Mutations in a nanobody modeled against a MarR-family regulator

A helical surface that mixes charged, polar and nonpolar side chains poses a problem of compensation: a binder gains by covering nonpolar patches, but pays for stripping water from polar groups. The target here, a MarR-family transcriptional regulator from Alphaproteobacteria, presented such a surface to a nanobody (VHH). All structures and binding outcomes were computed, and none was tested by experiment.

Target sequence: MSEPPVDTLQFPAHLIRRLHQISVALFADHMARNDIDLTPVQFAAIEAVAHEPGVDQATIAARIAYDRATLGKVIDRLEAKALIQRDVSTTDRRARVVTLTDSGHSLLRRALPIVEELQADILTGLTPAEQVQMTSLLTKATQVGDRLRRAPHRAPAAPLKDD

Starting nanobody: EVQLVESGGGLVQAGGFLRLSCELRGSTFSNIPVAWFRQAPGKEREFVAGMYIEEYYAEFVKGRFTISRDNAKSTVYLQMSSLKPEDTAIYFCARRDFFGRPKVSEYYQYWGRGTQVTVSS

Numbering ran sequentially along each chain and followed no antibody scheme. All mutations were in the binder, and each mutant was built on and compared with the current lead. The first lead was the starting nanobody, which the model could not place reliably on the target.

1. With Tyr56Trp+Tyr107Arg, predicted binding worsened. The mutations enlarged an aromatic side chain in CDR2 and put a positive charge in CDR3. The binding mode remained uncertain, so no contact could explain the loss.

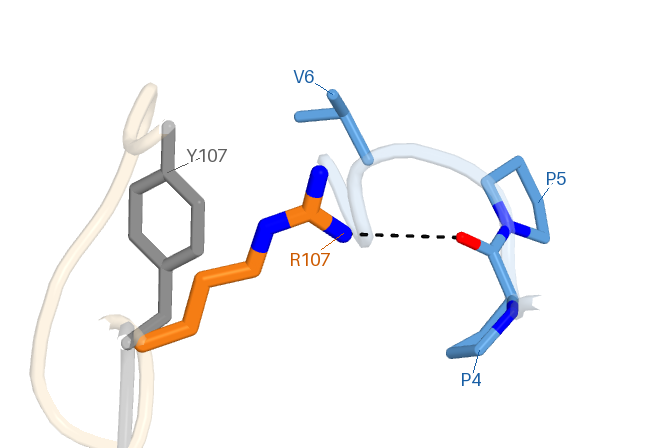
Tyr107Arg near target Pro4, Pro5 and Val6, with the old binder laid onto the new pose (old side chain gray, new orange, target residues blue). Here and below, any dashes link polar atoms that lie close in one sampled model; the description keeps to bonds found in a majority of the models.

2. The model suggested that Tyr56Leu+Phe99Tyr loosened binding. CDR2 gave up a ring and CDR3 acquired a hydroxyl, but again there was no dependable complex to interpret. The starting nanobody remained the lead.

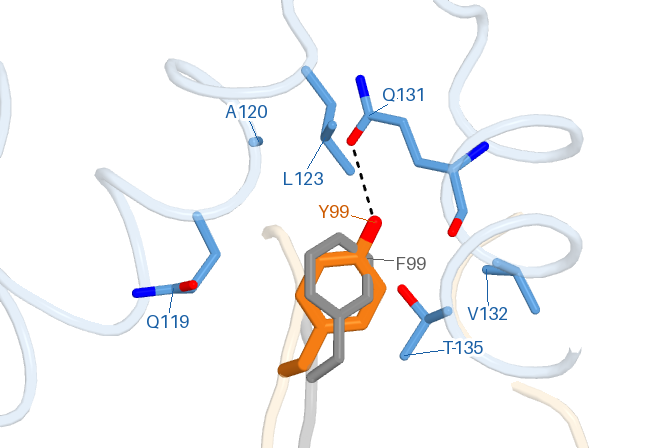
Phe99Tyr with target Gln119, Ala120, Leu123, Gln131, Val132 and Thr135.

3. The predicted outcome for Ile32Val+Glu54Tyr was a large gain. A defined complex emerged, in which Tyr54 of CDR2 hydrogen-bonded to the backbone and side chain of target His105 and lay against Leu108 and Arg109. Val32 in CDR1 made no consistent contact. Tyrosine plausibly suited this spot by covering nonpolar surface while still hydrogen-bonding, although the mutations were not tested separately. Both were carried forward.

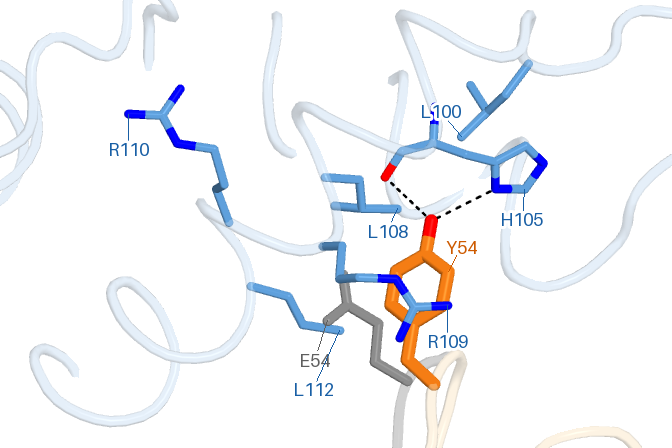
Glu54Tyr with target His105, Leu108, Arg109 and Leu112.

4. Phe98Tyr+Gly100Tyr improved predicted binding. In CDR3, Tyr98 extended the phenylalanine's contact with target Thr135 to Val132 and Ser136. Whereas Gly100 had only grazed target Glu116, Tyr100 packed against Gln119, Ala120, Leu123 and Gln131, with hydrogen bonds to Thr135 and the Gln131 backbone. Binder Pro102 gained contact with target Glu116, while binder Ile53 and Phe99 lost some packing. Filling space between target helices probably outweighed those losses. This mutant became the current lead.

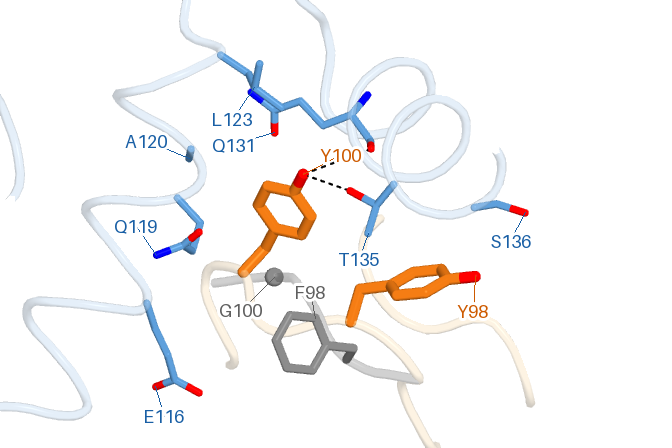
Gly100Tyr and Phe98Tyr with target Gln119, Ala120, Leu123, Gln131, Thr135 and Ser136.

5. In the model, Tyr52Thr+Glu106Tyr loosened binding. Tyr52 in CDR2 had hydrogen-bonded to target Glu47 and packed against Glu47 and His51; threonine, apparently too short to do either, merely brushed Leu112 and Glu116. Tyr106 in CDR3 added target Ala129 to the existing Pro128 contact, but binder Tyr107 lost its packing against target Gln131.

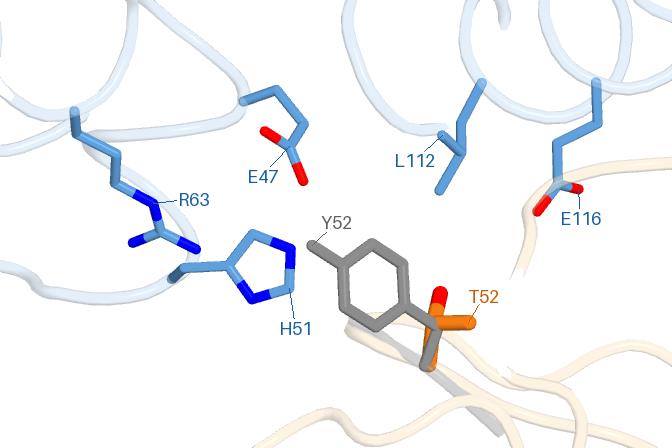
Tyr52Thr with target Glu47, His51, Leu112 and Glu116.

6. For Asn31Gly+Tyr107Arg, the computed outcome was a large loss. Asn31 in CDR1 had rested on target His51 and hydrogen-bonded to its backbone, whereas glycine scarcely reached it. Arg107 exchanged the tyrosine's packing on target Pro128 and Gln131, and its Gln131 hydrogen bond, for a salt bridge to Glu116. The nanobody shifted, gaining some packing elsewhere but disrupting contacts of its Tyr98 and Tyr100. The new charge pair apparently could not compensate.

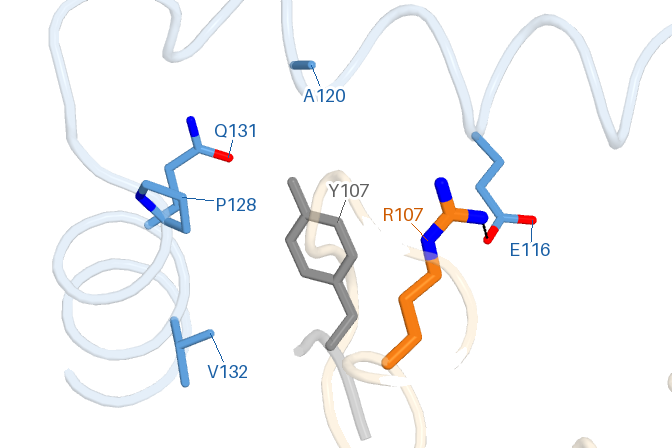
Tyr107Arg with target Glu116, Pro128 and Gln131.

7. Arg101His+Tyr107Ala worsened predicted binding sharply. Arg101 in CDR3 had formed salt bridges with target Glu117 and Asp121 and packed against Glu117 and Ala120. Histidine, shorter and mostly neutral, instead touched Pro128 and hydrogen-bonded to Gln131. Ala107 gave up the tyrosine's contacts and only grazed target Val132. Lost charge pairing and lost ring packing probably both contributed.

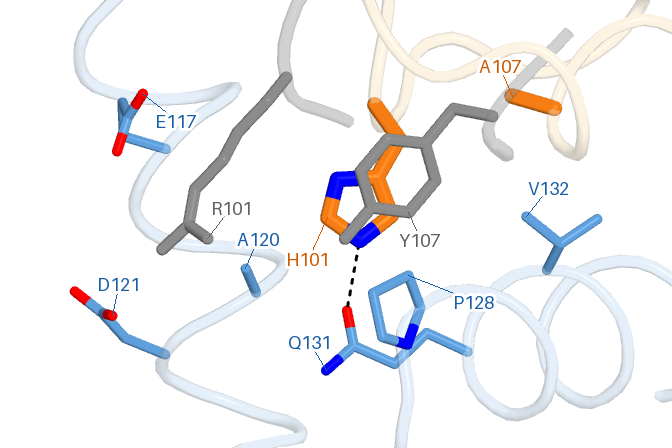
Arg101His and Tyr107Ala with target Glu117, Asp121, Pro128, Gln131 and Val132.

8. The modeled complex suggested that Tyr100Gly+Arg101Ser loosened binding greatly. Gly100 vacated the tyrosine's site, barely reaching target Glu116 and Gln119. Ser101 hydrogen-bonded to target Glu117 and, backbone to backbone, to Glu116, but could form no salt bridges. New packing by binder Ile53 and Val104 seemed a poor substitute for the two large side chains.

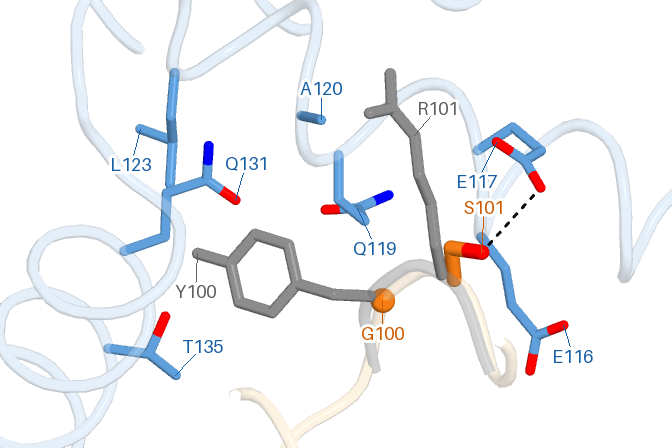
Tyr100Gly and Arg101Ser with target Glu116, Glu117, Gln119, Ala120 and Gln131.

9. The predicted result of Asn31Gly+Tyr98Trp was a large loss. Glycine again forfeited the hydrogen bond to the target His51 backbone. Trp98 kept target Thr135 and Ser136 but lost Val132, so the bigger ring brought no additional partner. The recurrence of Asn31Gly in a much poorer mutant implicated the asparagine without isolating its role.

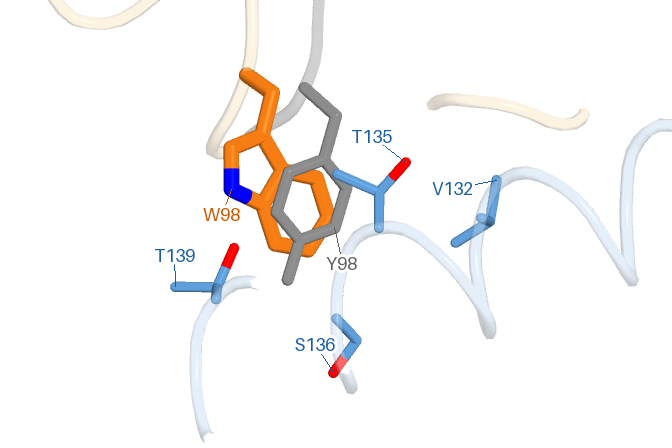
Tyr98Trp with target Val132, Thr135, Ser136 and Thr139.

10. With Tyr52Gly+Tyr100Ser, predicted binding worsened considerably. Gly52 had no lasting target contact, and binder Asn31 lost its packing on target His51. Ser100 only skimmed target Glu116. Although serine kept a hydroxyl, it presumably lacked the reach and surface that the ring had supplied.

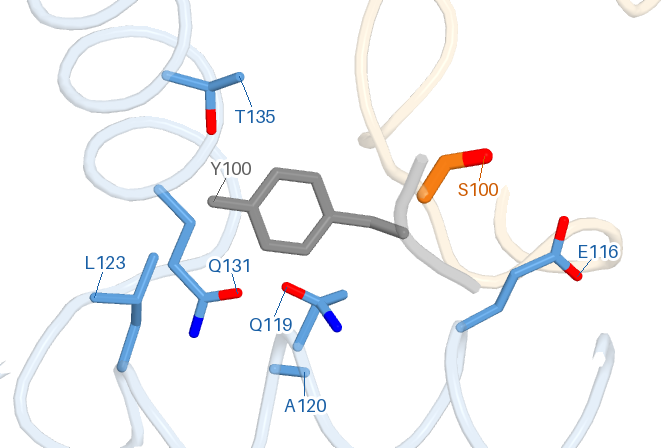
Tyr100Ser with target Glu116, Gln119, Leu123, Gln131 and Thr135.

11. According to the model, Asn31Ser+Arg96His loosened binding markedly. Ser31 still rested on target His51 but missed its backbone hydrogen bond. In CDR3, Arg96 had formed a salt bridge with target Glu116, whereas His96 found no regular partner. Binder Phe99 and Arg101 picked up contacts, but Tyr98 and Tyr100 lost packing, suggesting that the bridge may have helped position the loop.

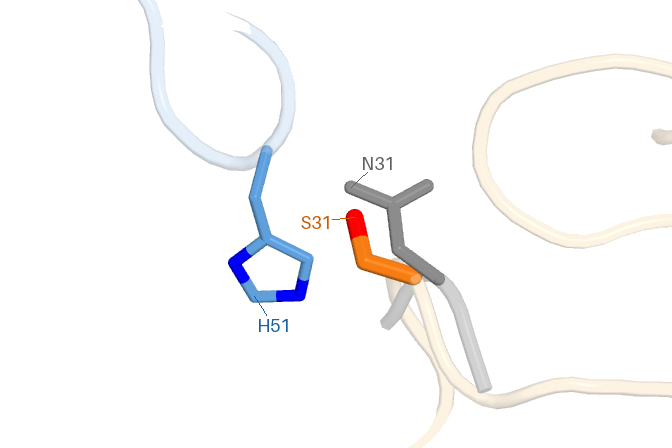
Asn31Ser with target His51.

12. The computed outcome for Tyr98Ile+Tyr100Gly was a large loss. Ile98 retained target Val132 and Thr135 but not Ser136. Gly100 lost the tyrosine's packing and hydrogen bonds, making only glancing contact around target Glu116. Binder Ile53 regained target Leu112, as it had in mutants 8 and 10, but this apparently did little to offset the empty site.

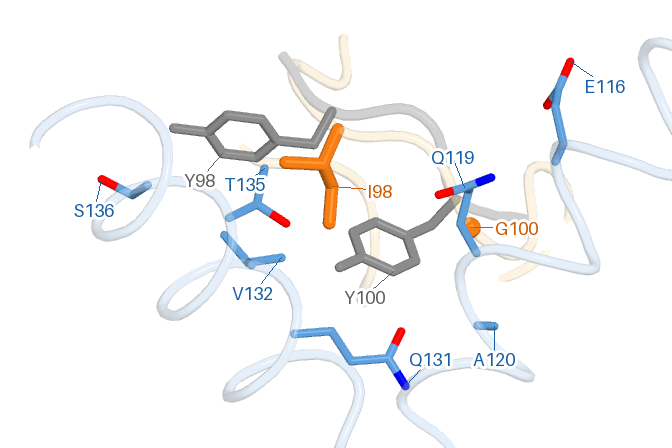
Tyr100Gly and Tyr98Ile with target Gln119, Gln131, Val132, Thr135 and Ser136.

13. Predicted binding with Tyr98Ala+Tyr107Phe worsened. Ala98 kept only target Thr135. Phe107 still packed on target Pro128 and Gln131 and added Val132, but had no hydroxyl for the Gln131 hydrogen bond. The loss was milder than in mutants 6 and 7, consistent with the ring at 107 being useful, although the accompanying mutations differed.

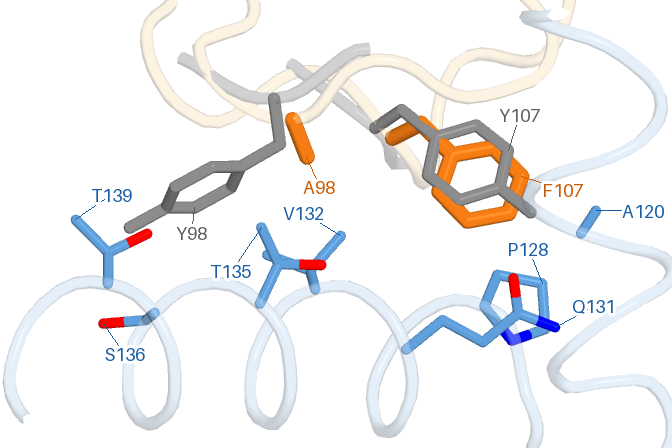
Tyr107Phe and Tyr98Ala with target Pro128, Gln131, Val132, Thr135 and Ser136.

14. The model indicated that Ile53Thr+Phe99Tyr loosened binding. In CDR2, Thr53 traded packing on target Ala50 for hydrogen bonds to Glu47 and His51. Tyr99 left target Glu116 to pack against and hydrogen-bond to Glu47, on which binder Tyr52 no longer packed. The contacts did not clearly explain the loss; the new bonds may not have repaid the cost of burying polar groups.

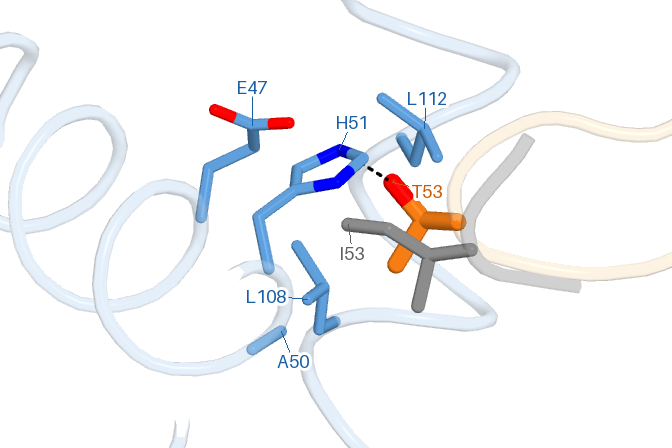
Ile53Thr with target Glu47, Ala50 and His51.

15. For Tyr52Gly+Tyr98Phe, the predicted outcome was a large loss. Phe98 preserved the tyrosine's contacts with target Val132, Thr135 and Ser136, while Gly52 abandoned Glu47 and His51. This pointed to position 52 as the likelier cause, though a role for the hydroxyl at 98 was not excluded.

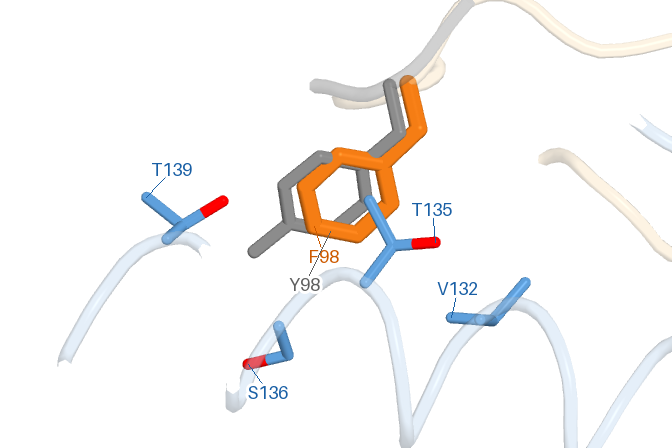
Tyr98Phe with target Val132, Thr135 and Ser136.

16. Tyr54Met+Arg96Asp made predicted binding far worse. The model could no longer place the nanobody reliably, so new contacts were unknown. Methionine lacked the hydroxyl available for bonding to target His105, and aspartate put a negative charge where Arg96 had paired with target Glu116. Either change could have destabilized the complex.

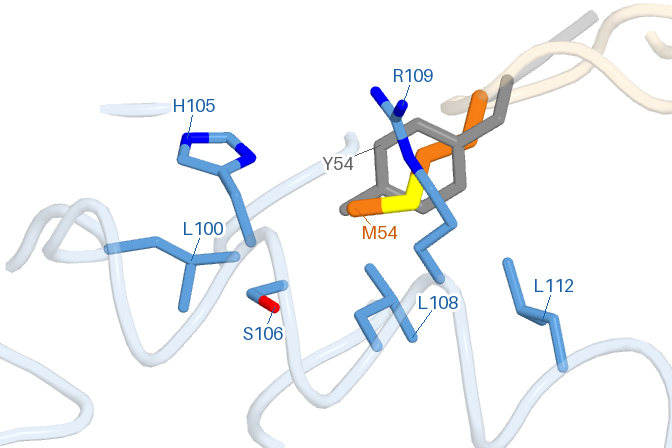
Tyr54Met with target His105, Leu108, Arg109 and Leu112.

17. Modeling suggested that Ile53Asp+Arg101Asn loosened binding severely. The binding mode again became uncertain. Asp53 replaced a nonpolar contact on target Ala50 with a charge that nearby Glu47 might repel, and neutral Asn101 could not sustain salt bridges to target Glu117 and Asp121.

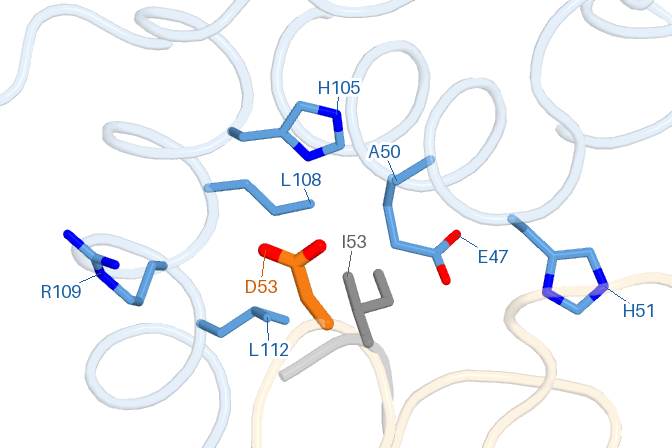
Ile53Asp with target Glu47, Ala50, His51 and Leu108.

18. The computed result of Ile53Phe+Tyr100Val was a large loss. Phe53 spread from target Ala50 onto Glu47, His51 and Leu108, but binder Tyr52 lost its packing there, possibly through crowding. Val100 kept target Gln119 and Ala120 but lost Leu123, Gln131 and the hydrogen bonds, suggesting that a small nonpolar side chain filled only part of this site.

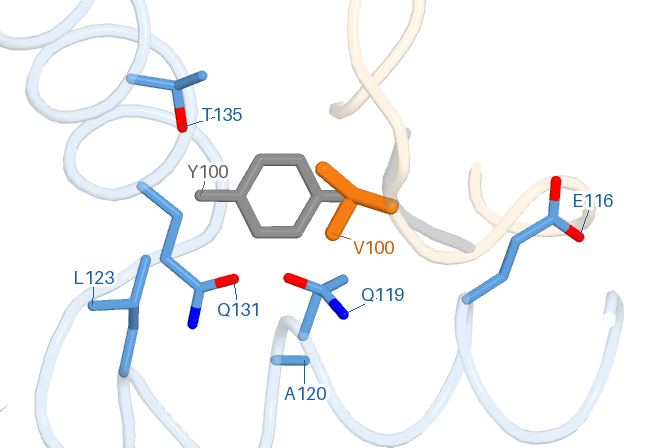
Tyr100Val with target Gln119, Ala120, Leu123, Gln131 and Thr135.

The best design overall was mutant 4, which carried Ile32Val+Glu54Tyr+Phe98Tyr+Gly100Tyr. It was predicted to bind far better than the starting nanobody, with moderate confidence in the modeled interface.

Final nanobody: EVQLVESGGGLVQAGGFLRLSCELRGSTFSNVPVAWFRQAPGKEREFVAGMYIYEYYAEFVKGRFTISRDNAKSTVYLQMSSLKPEDTAIYFCARRDYFYRPKVSEYYQYWGRGTQVTVSS

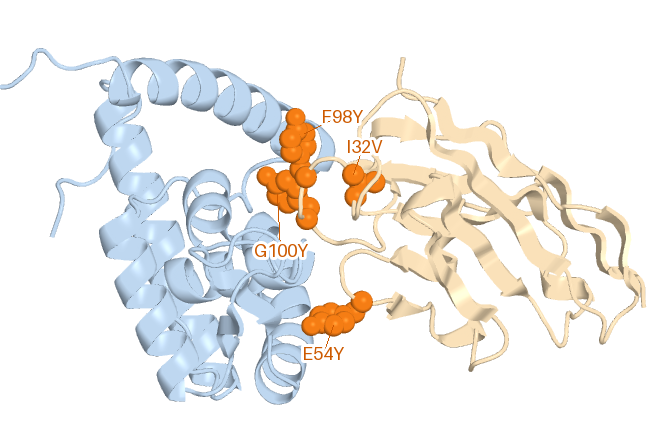
The whole final complex, with the target pale blue, the binder pale orange and side chains differing from the start as orange spheres.

Because mutations came in pairs, preferences at single positions remained inferences. The predictions favored tyrosines that both packed and hydrogen-bonded: binder Tyr52 at target Glu47 and His51, Tyr54 at His105 to Arg109, Tyr100 between Gln119 and Thr135, and Tyr107 at Pro128 and Gln131. They also favored arginines facing the acidic helix, with binder Arg96 on target Glu116 and Arg101 on Glu117 and Asp121. Support came from binder Asn31 at the target His51 backbone, a medium-sized nonpolar residue at 53 against target Ala50, and a tyrosine-sized ring at 98 over target Val132 to Ser136. The changes to avoid, on these predictions, were shortening the tyrosines or Asn31, removing either arginine, placing acids at 53 or 96, and adding bulk or polar groups that displaced existing contacts.